The target is a bacterial phosphoribosyl-ATP pyrophosphatase, an enzyme of histidine biosynthesis. The site spans several helices and a connecting loop, with acidic, basic and aromatic side chains on its surface.

Target sequence: MNHKSRPLDSLEQTILSRKQSPSEKSYTTQLLTGGIEKIGGKIIEEAAEVVEAAGESGEEGRQHTICEAGDVLYHLLVLMAYRGVSLAEVEAELARRFGVSGLEEKASRER

Starting design, a three-helix minibinder of 78 residues: GFTLESARRVLEDEKAKWLAQVKGNSAEAQELRAVIVRAHEEAIRELERVAREAGSDNEFAYEFYRIKRDFKAEIYSQ

This is the structural model for those sequences.
Amino acid sequence: MNHKSRPLDSLEQTILSRKQSPSEKSYTTQLLTGGIEKIGGKIIEEAAEVVEAAGESGEEGRQHTICEAGDVLYHLLVLMAYRGVSLAEVEAELARRFGVSGLEEKASRER
Amino acid sequence: GFTLESARRVLEDEKAKWLAQVKGNSAEAQELRAVIVRAHEEAIRELERVAREAGSDNEFAYEFYRIKRDFKAEIYSQ
Repeated sequence: MNHKSRPLDSLEQTILSRKQSPSEKSYTTQLLTGGIEKIGGKIIEEAAEVVEAAGESGEEGRQHTICEAGDVLYHLLVLMAYRGVSLAEVEAELARRFGVSGLEEKASRER
Repeated sequence: GFTLESARRVLEDEKAKWLAQVKGNSAEAQELRAVIVRAHEEAIRELERVAREAGSDNEFAYEFYRIKRDFKAEIYSQ
């Protein structure tokens, strides 16, 4: 089990600090100020770049994919923070999907 | 293929995209623009060094994407 801060957790904390203490010198503040349209545009753009990178052959394509995937994740975390959704909440949703559905779990508990 | 010149164009395009996204004319906004320009200049210096020193196309590609990630990290850290 990994007990150190994962990069995405650290990144989320940085984004939240910029949301709480905005400054025009922060790129994250620039995104948050632009709102859903600006942040969403970046997510769509970066997602297209990930797909393009994944189609490239060899080590060049692999490294390019790593780079663009990081960009998608960063901008997605910014949008989530803008909307008040935490990384932990998304992870909890994914964890629920690994096993018994939420409806089955609730029904079992009530019986 | 993947060359010094194509890698240079990628970094130049990245700088232009970053600058286009910065809003406002405050001193703080100008500081962010300056960070982008300096990070780009450093990335180009690193790219030219790596192009001279890389022993293979794979090594060059690896180092280029490290440079690109470092360039973005500098901006994201603001």

All structures and binding effects here are computed from models rather than measured. Each mutant is built on and compared with the parent, the best design so far. Substitutions are always in the binder.

The first mutant carries Ala29Tyr in helix 2, where alanine only grazes target Glu24 and Gln30. Once it is made, the predicted interaction is undermined. No reliable bound structure emerges, but the ring may be too bulky beside the target's loop.

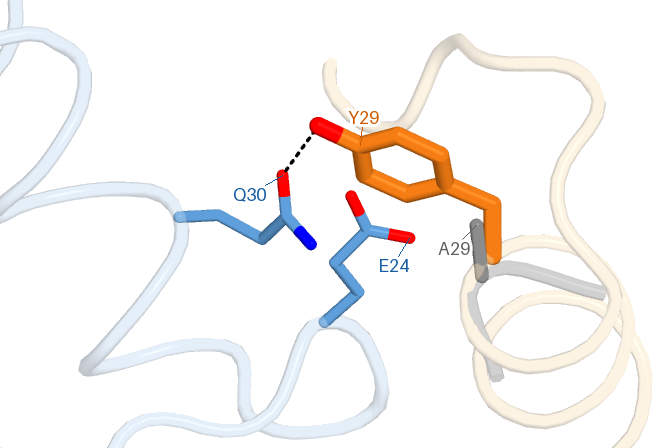
Ala29Tyr near target Glu24 and Gln30, with the old side chain gray, the new one orange and target residues blue. Here and below, any dashes link polar atoms that lie close in one sampled model; the text follows the consensus of the predictions, so the two can differ.

The next mutant combines Lys17His, Arg69Trp, Tyr76Ile and Gln78Tyr. In the parent, Lys17 forms salt bridges with target Glu45 and Glu49, Arg69 and Tyr76 hydrogen-bond to target Gln63 and Asp71 respectively, and Gln78 makes backbone hydrogen bonds with target Arg18 and Ser26. The computed outcome is negative for binding. The pose is uncertain; lost polar pairings are a plausible cause, though no substitution can be singled out.

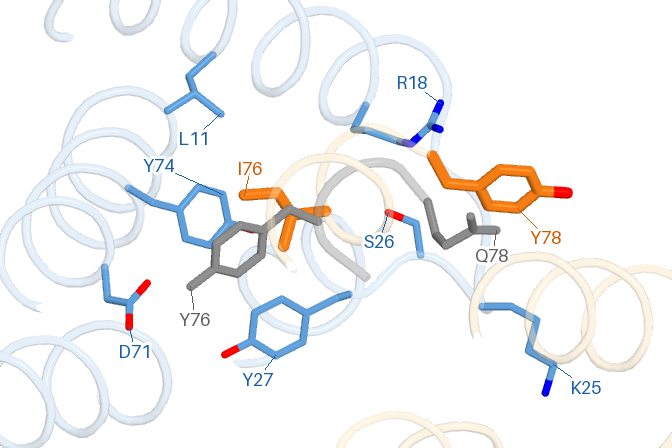
Tyr76Ile and Gln78Tyr with target Arg18, Tyr27, Asp71 and Tyr74.

Lys17Glu, Leu32Arg, Tyr65Phe and Tyr76Trp alter that same lysine and residues lying against target Tyr27 (Leu32, Tyr76) and His64 (Tyr65). With these substitutions, the complex is expected to form less readily. The binder cannot be placed with confidence, but Glu17 would probably repel the glutamates that lysine attracts.

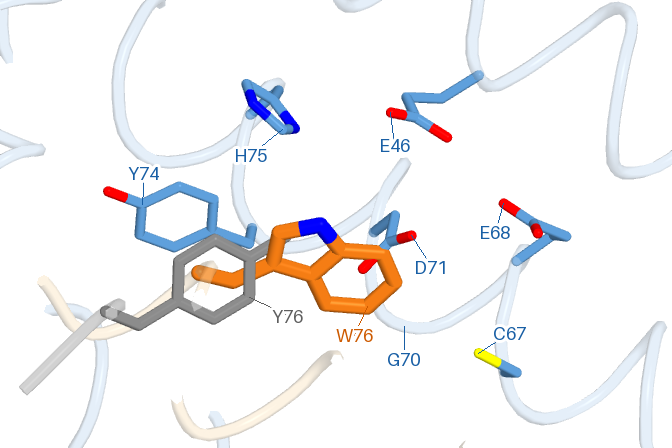
Tyr76Trp, laid onto the parent's pose, near target Asp71, Tyr74 and His75.

Leu32Pro replaces a helix 2 leucine nestled against target Lys25, Tyr27 and Gln30. It is predicted to be detrimental to binding. No dependable pose results; proline lacks a backbone amide hydrogen and probably distorts the helix.

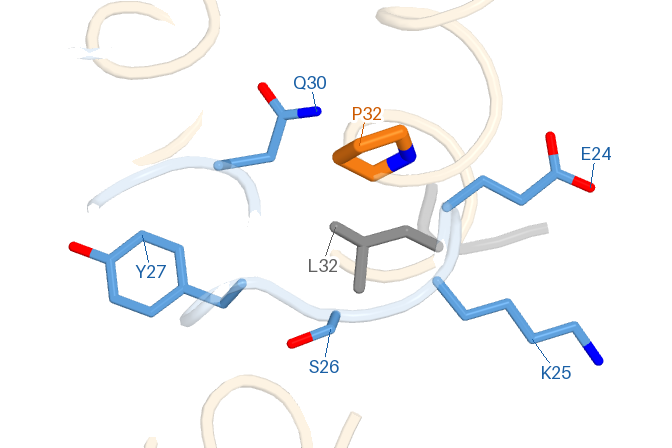
Leu32Pro with target Lys25, Tyr27 and Gln30.

Glu28Arg, Lys68Ala, Lys72Ala and Ser77Asp come together. Glu28 hydrogen-bonds to target Ser23, both lysines pair with target Glu68, Lys72 also pairs with target Asp71, and Ser77 has a backbone hydrogen bond with target Arg18. The mutant is modelled to bind less readily. Its placement is unresolved, though removing positive charge opposite an acidic patch may contribute.

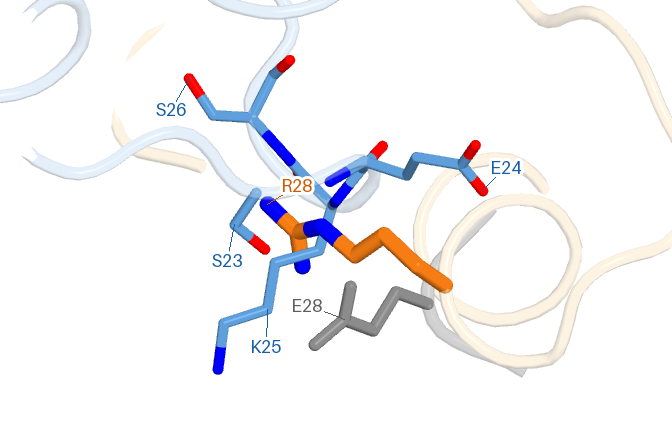
Glu28Arg, laid onto the parent's pose, beside target Ser23, Glu24 and Lys25.

Gln21Asp changes a helix 1 residue that hydrogen-bonds to target Tyr27, leans on target Lys42 and has a backbone hydrogen bond with target Lys38. The prediction: a better binder. Aspartate keeps the Tyr27 contacts and forms a salt bridge with Lys42, the likely source of the gain. A close approach of like charges, binder Glu14 and target Glu68, also disappears. This mutant becomes the parent.

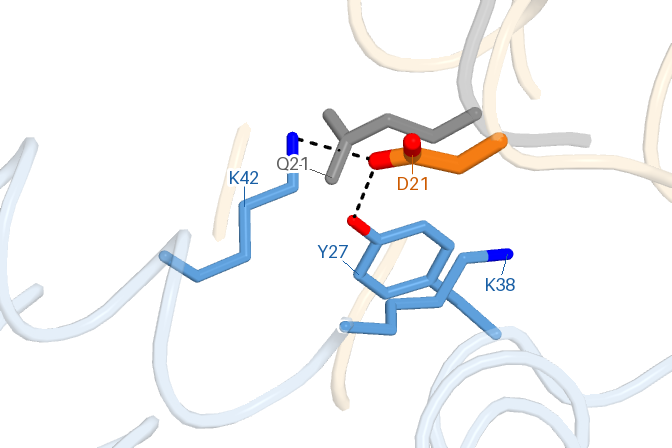
Gln21Asp with target Tyr27, Lys38 and Lys42.

Phe2Leu lies in the N-terminal loop, where this parent's phenylalanine has no lasting target contact. Once it is made, the modelled interaction is strengthened. Leucine merely brushes target Glu60, while binder Asp21 settles against target Lys38, small shifts that do not clearly explain the gain. Leu2 is carried forward.

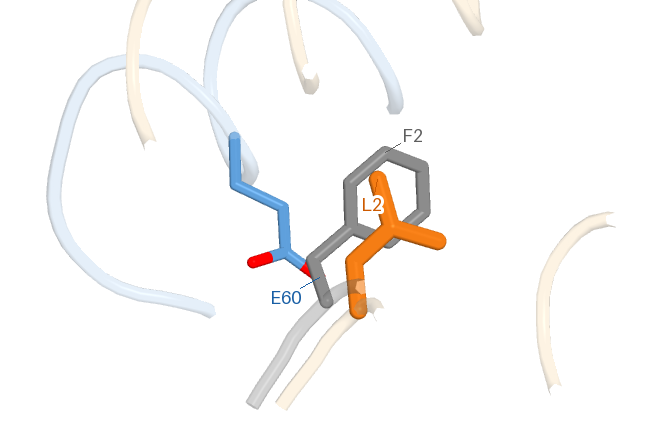
Phe2Leu near target Glu60.

Ala29Ile returns to the alanine that skims target Glu24. Computed against the parent, it is negative for binding. Isoleucine rests on Glu24, but binder Glu28 now approaches that like charge, and binder Glu31 loses a salt bridge with target Lys25. As with tyrosine, extra bulk seems to disturb the fit along the loop.

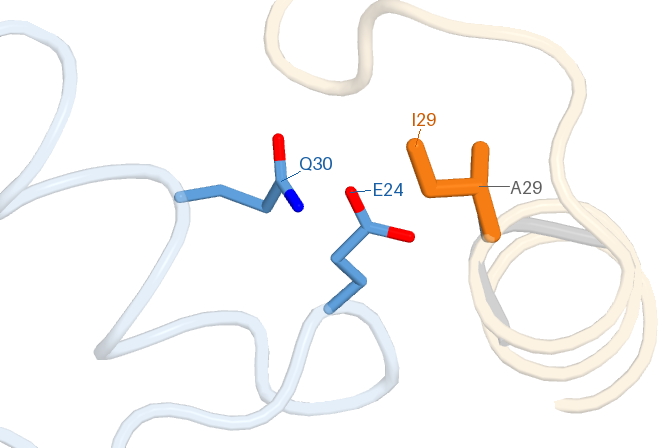
Ala29Ile with target Glu24 and Gln30.

Trp18Phe shrinks a helix 1 ring that sits against target Tyr27. If the binder undergoes this substitution, the complex is predicted to form more readily. Phenylalanine keeps that contact, and binder Tyr76 gains packing on target Asp71, although some packing elsewhere is lost and binder Glu14 nears target Glu49. The smaller ring may let the binder seat better, and it joins the parent.

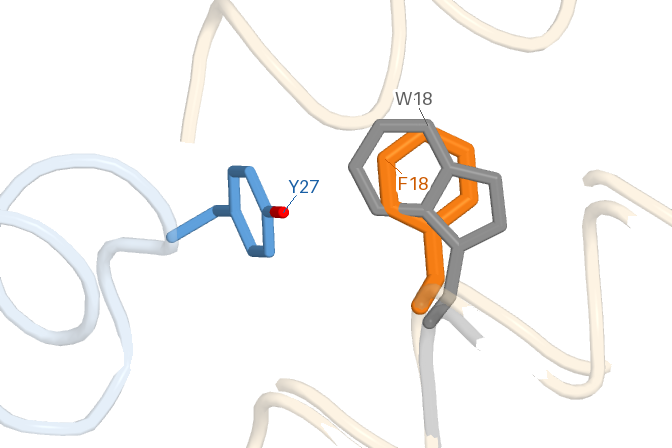
Trp18Phe against target Tyr27.

Another mutant groups Gly1Tyr, Lys23Ser, Leu32Trp and Ser77Tyr. Gly1 has no stable partner, Leu32 touches target Lys25, Tyr27 and Gln30, and Lys23 and Ser77 make backbone hydrogen bonds with target Gln30 and Arg18 respectively. The set is predicted to be highly detrimental to binding. Both backbone bonds vanish and Trp32 misses Gln30, while Tyr77 reaches target Leu11. Losing hold of Gln30 may matter, but the effects cannot be separated here.

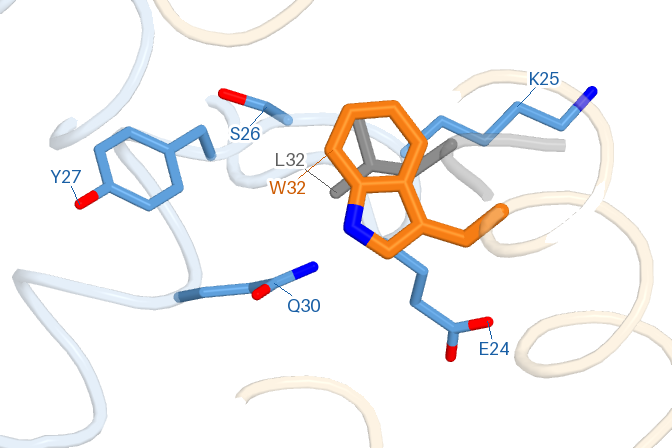
Leu32Trp with target Lys25, Tyr27 and Gln30.

Gly1Gln alters only the N-terminal residue, which does not engage the target. Carrying it, the binder is expected to bind as before. Glutamine finds no steady partner either, which probably explains the result, and the parent keeps glycine.

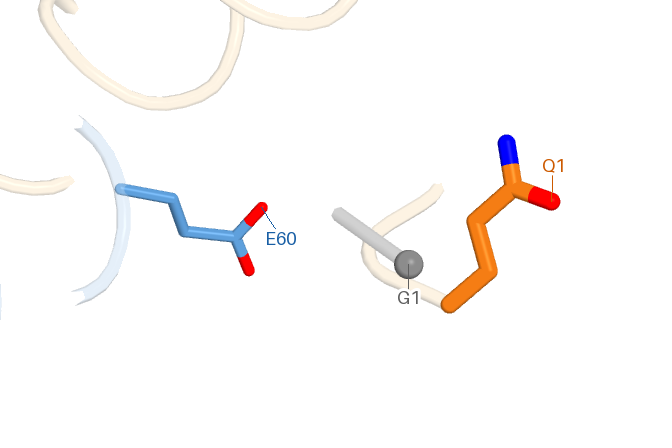
Gly1Gln with target Glu60.

Asp21Ala removes a carboxylate that now pairs with target Lys38 and Lys42 and hydrogen-bonds to target Tyr27. The prediction: a worse binder. Alanine still touches Tyr27 and makes a backbone bond with Lys38, but the side chain's polar interactions are gone. Aspartate thus outranks both neutral residues, suggesting that its charge matters.

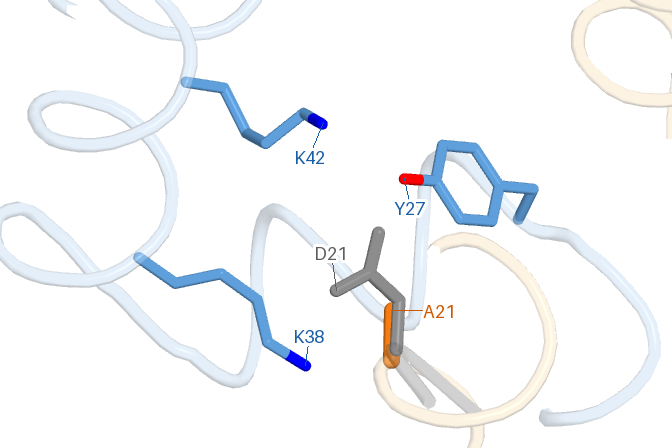
Asp21Ala with target Tyr27, Lys38 and Lys42.

Lys23Arg, Tyr65Leu, Tyr76Trp and Ser77Gln follow. Lys23 and Ser77 make the backbone bonds already described, Tyr65 covers target Gln63, His64 and Cys67, and Tyr76 sits among target Tyr27, Asp71, Tyr74 and His75. Once these substitutions are made, the computed interaction is weakened. The backbone bonds survive, but the tyrosines' hydrogen bonds to His64 and Asp71 disappear, binder Arg69 loses its contacts, and Arg23 nears the positive target Lys38. Any of these could contribute.

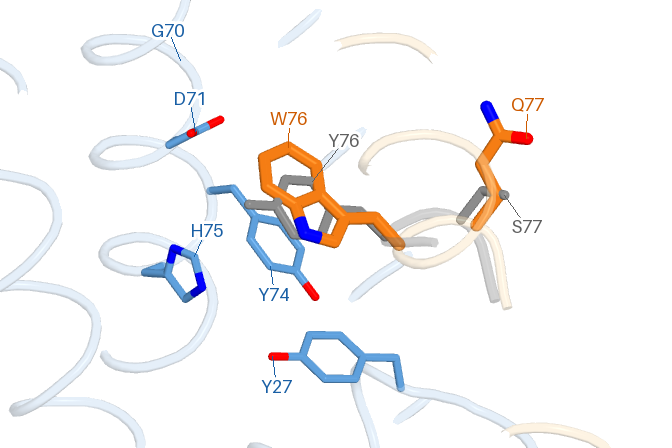
Tyr76Trp and Ser77Gln with target Tyr27, Asp71, Tyr74 and His75.

Gly1Asp, Ile44Val, Lys68Leu and Ser77Leu are made together. Gly1 and Ile44 lack steady target contacts, Lys68 touches target Cys67 and pairs with target Glu68, and Ser77 bonds with target Arg18. The computed outcome is positive for binding. Leu68 gives up the salt bridge but stays on Cys67, and Leu77 keeps the backbone bond. Binder Lys72 regains contact with Cys67, and Tyr76 adds a backbone hydrogen bond with target Thr28. Helix 3 may sit more snugly, though no single substitution can be credited. All four enter the parent.

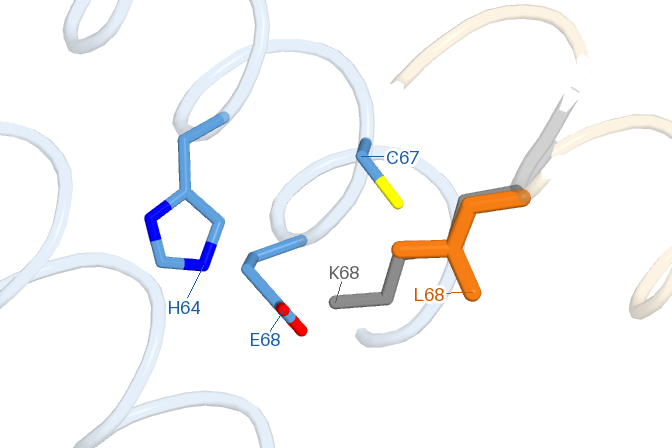
Lys68Leu with target His64, Cys67 and Glu68.

Leu32Gln puts a polar side chain where leucine meets target Lys25, Tyr27 and Gln30. With it, the complex is predicted to form far less readily. Glutamine still touches the first two and hydrogen-bonds to Gln30, while binder Lys72 loses its salt bridge with target Glu68. The new bond probably cannot repay the cost of stripping water from an amide.

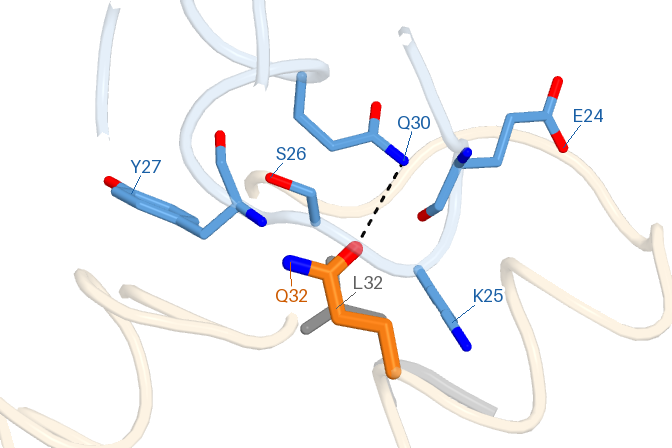
Leu32Gln with target Lys25, Tyr27 and Gln30.

Tyr65Lys replaces a helix 3 residue that lies across target Gln63 and His64 and hydrogen-bonds to the latter. It is expected to be strongly detrimental to binding. Lysine scarcely reaches His64, and binder Arg69 and Lys72 lose their polar links to target Gln63 and Glu68. The broad ring appears to steady this stretch of interface.

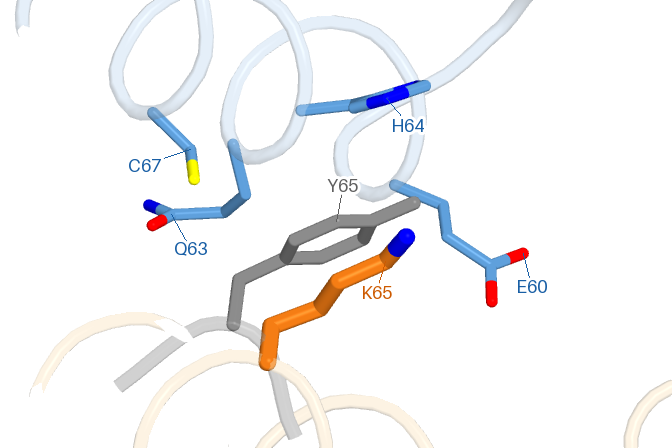
Tyr65Lys with target Gln63, His64 and Cys67.

Leu32Trp is now made alone, again replacing the leucine against target Lys25, Tyr27 and Gln30. The mutant is modelled to bind far less readily. Tryptophan trades Gln30 for target Ser26, binder Asp21 and Lys23 lose their hydrogen bonds to Tyr27 and Gln30, and binder Glu28 nears target Glu24. The large ring probably pushes neighboring contacts out of place.

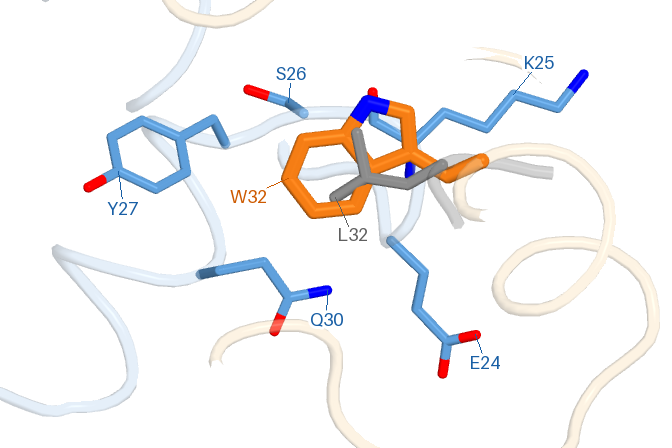
Leu32Trp with target Lys25, Ser26, Tyr27 and Gln30.

The best design overall carries Gly1Asp, Phe2Leu, Trp18Phe, Gln21Asp, Ile44Val, Lys68Leu and Ser77Leu. It is predicted to bind far better than the start, with a confidently modelled interface.

Final sequence: DLTLESARRVLEDEKAKFLADVKGNSAEAQELRAVIVRAHEEAVRELERVAREAGSDNEFAYEFYRILRDFKAEIYLQ

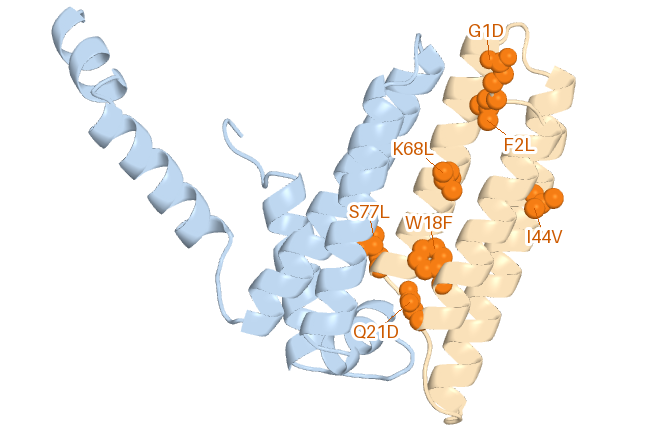
The final complex, with the target pale blue, the binder pale orange and side chains that differ from the start as orange spheres.

The predictions favor a binder that surrounds target Tyr27 with Phe18, Leu32, Ile75 and Tyr76, and presents Asp21 to target Lys38 and Lys42. Position 32 needs a medium-sized hydrophobic side chain, and position 65 does best with tyrosine against target His64. Leucine is preferred to phenylalanine at position 2. The best model also keeps Lys17 and Lys72 opposite target carboxylates, and hydrogen bonds from Arg69 and Tyr76 to target Gln63 and Asp71, although these positions change only in groups. The predictions disfavor bulk at position 29, loss of the negative charge at 21, lysine at 65, and proline, polar or oversized residues at 32.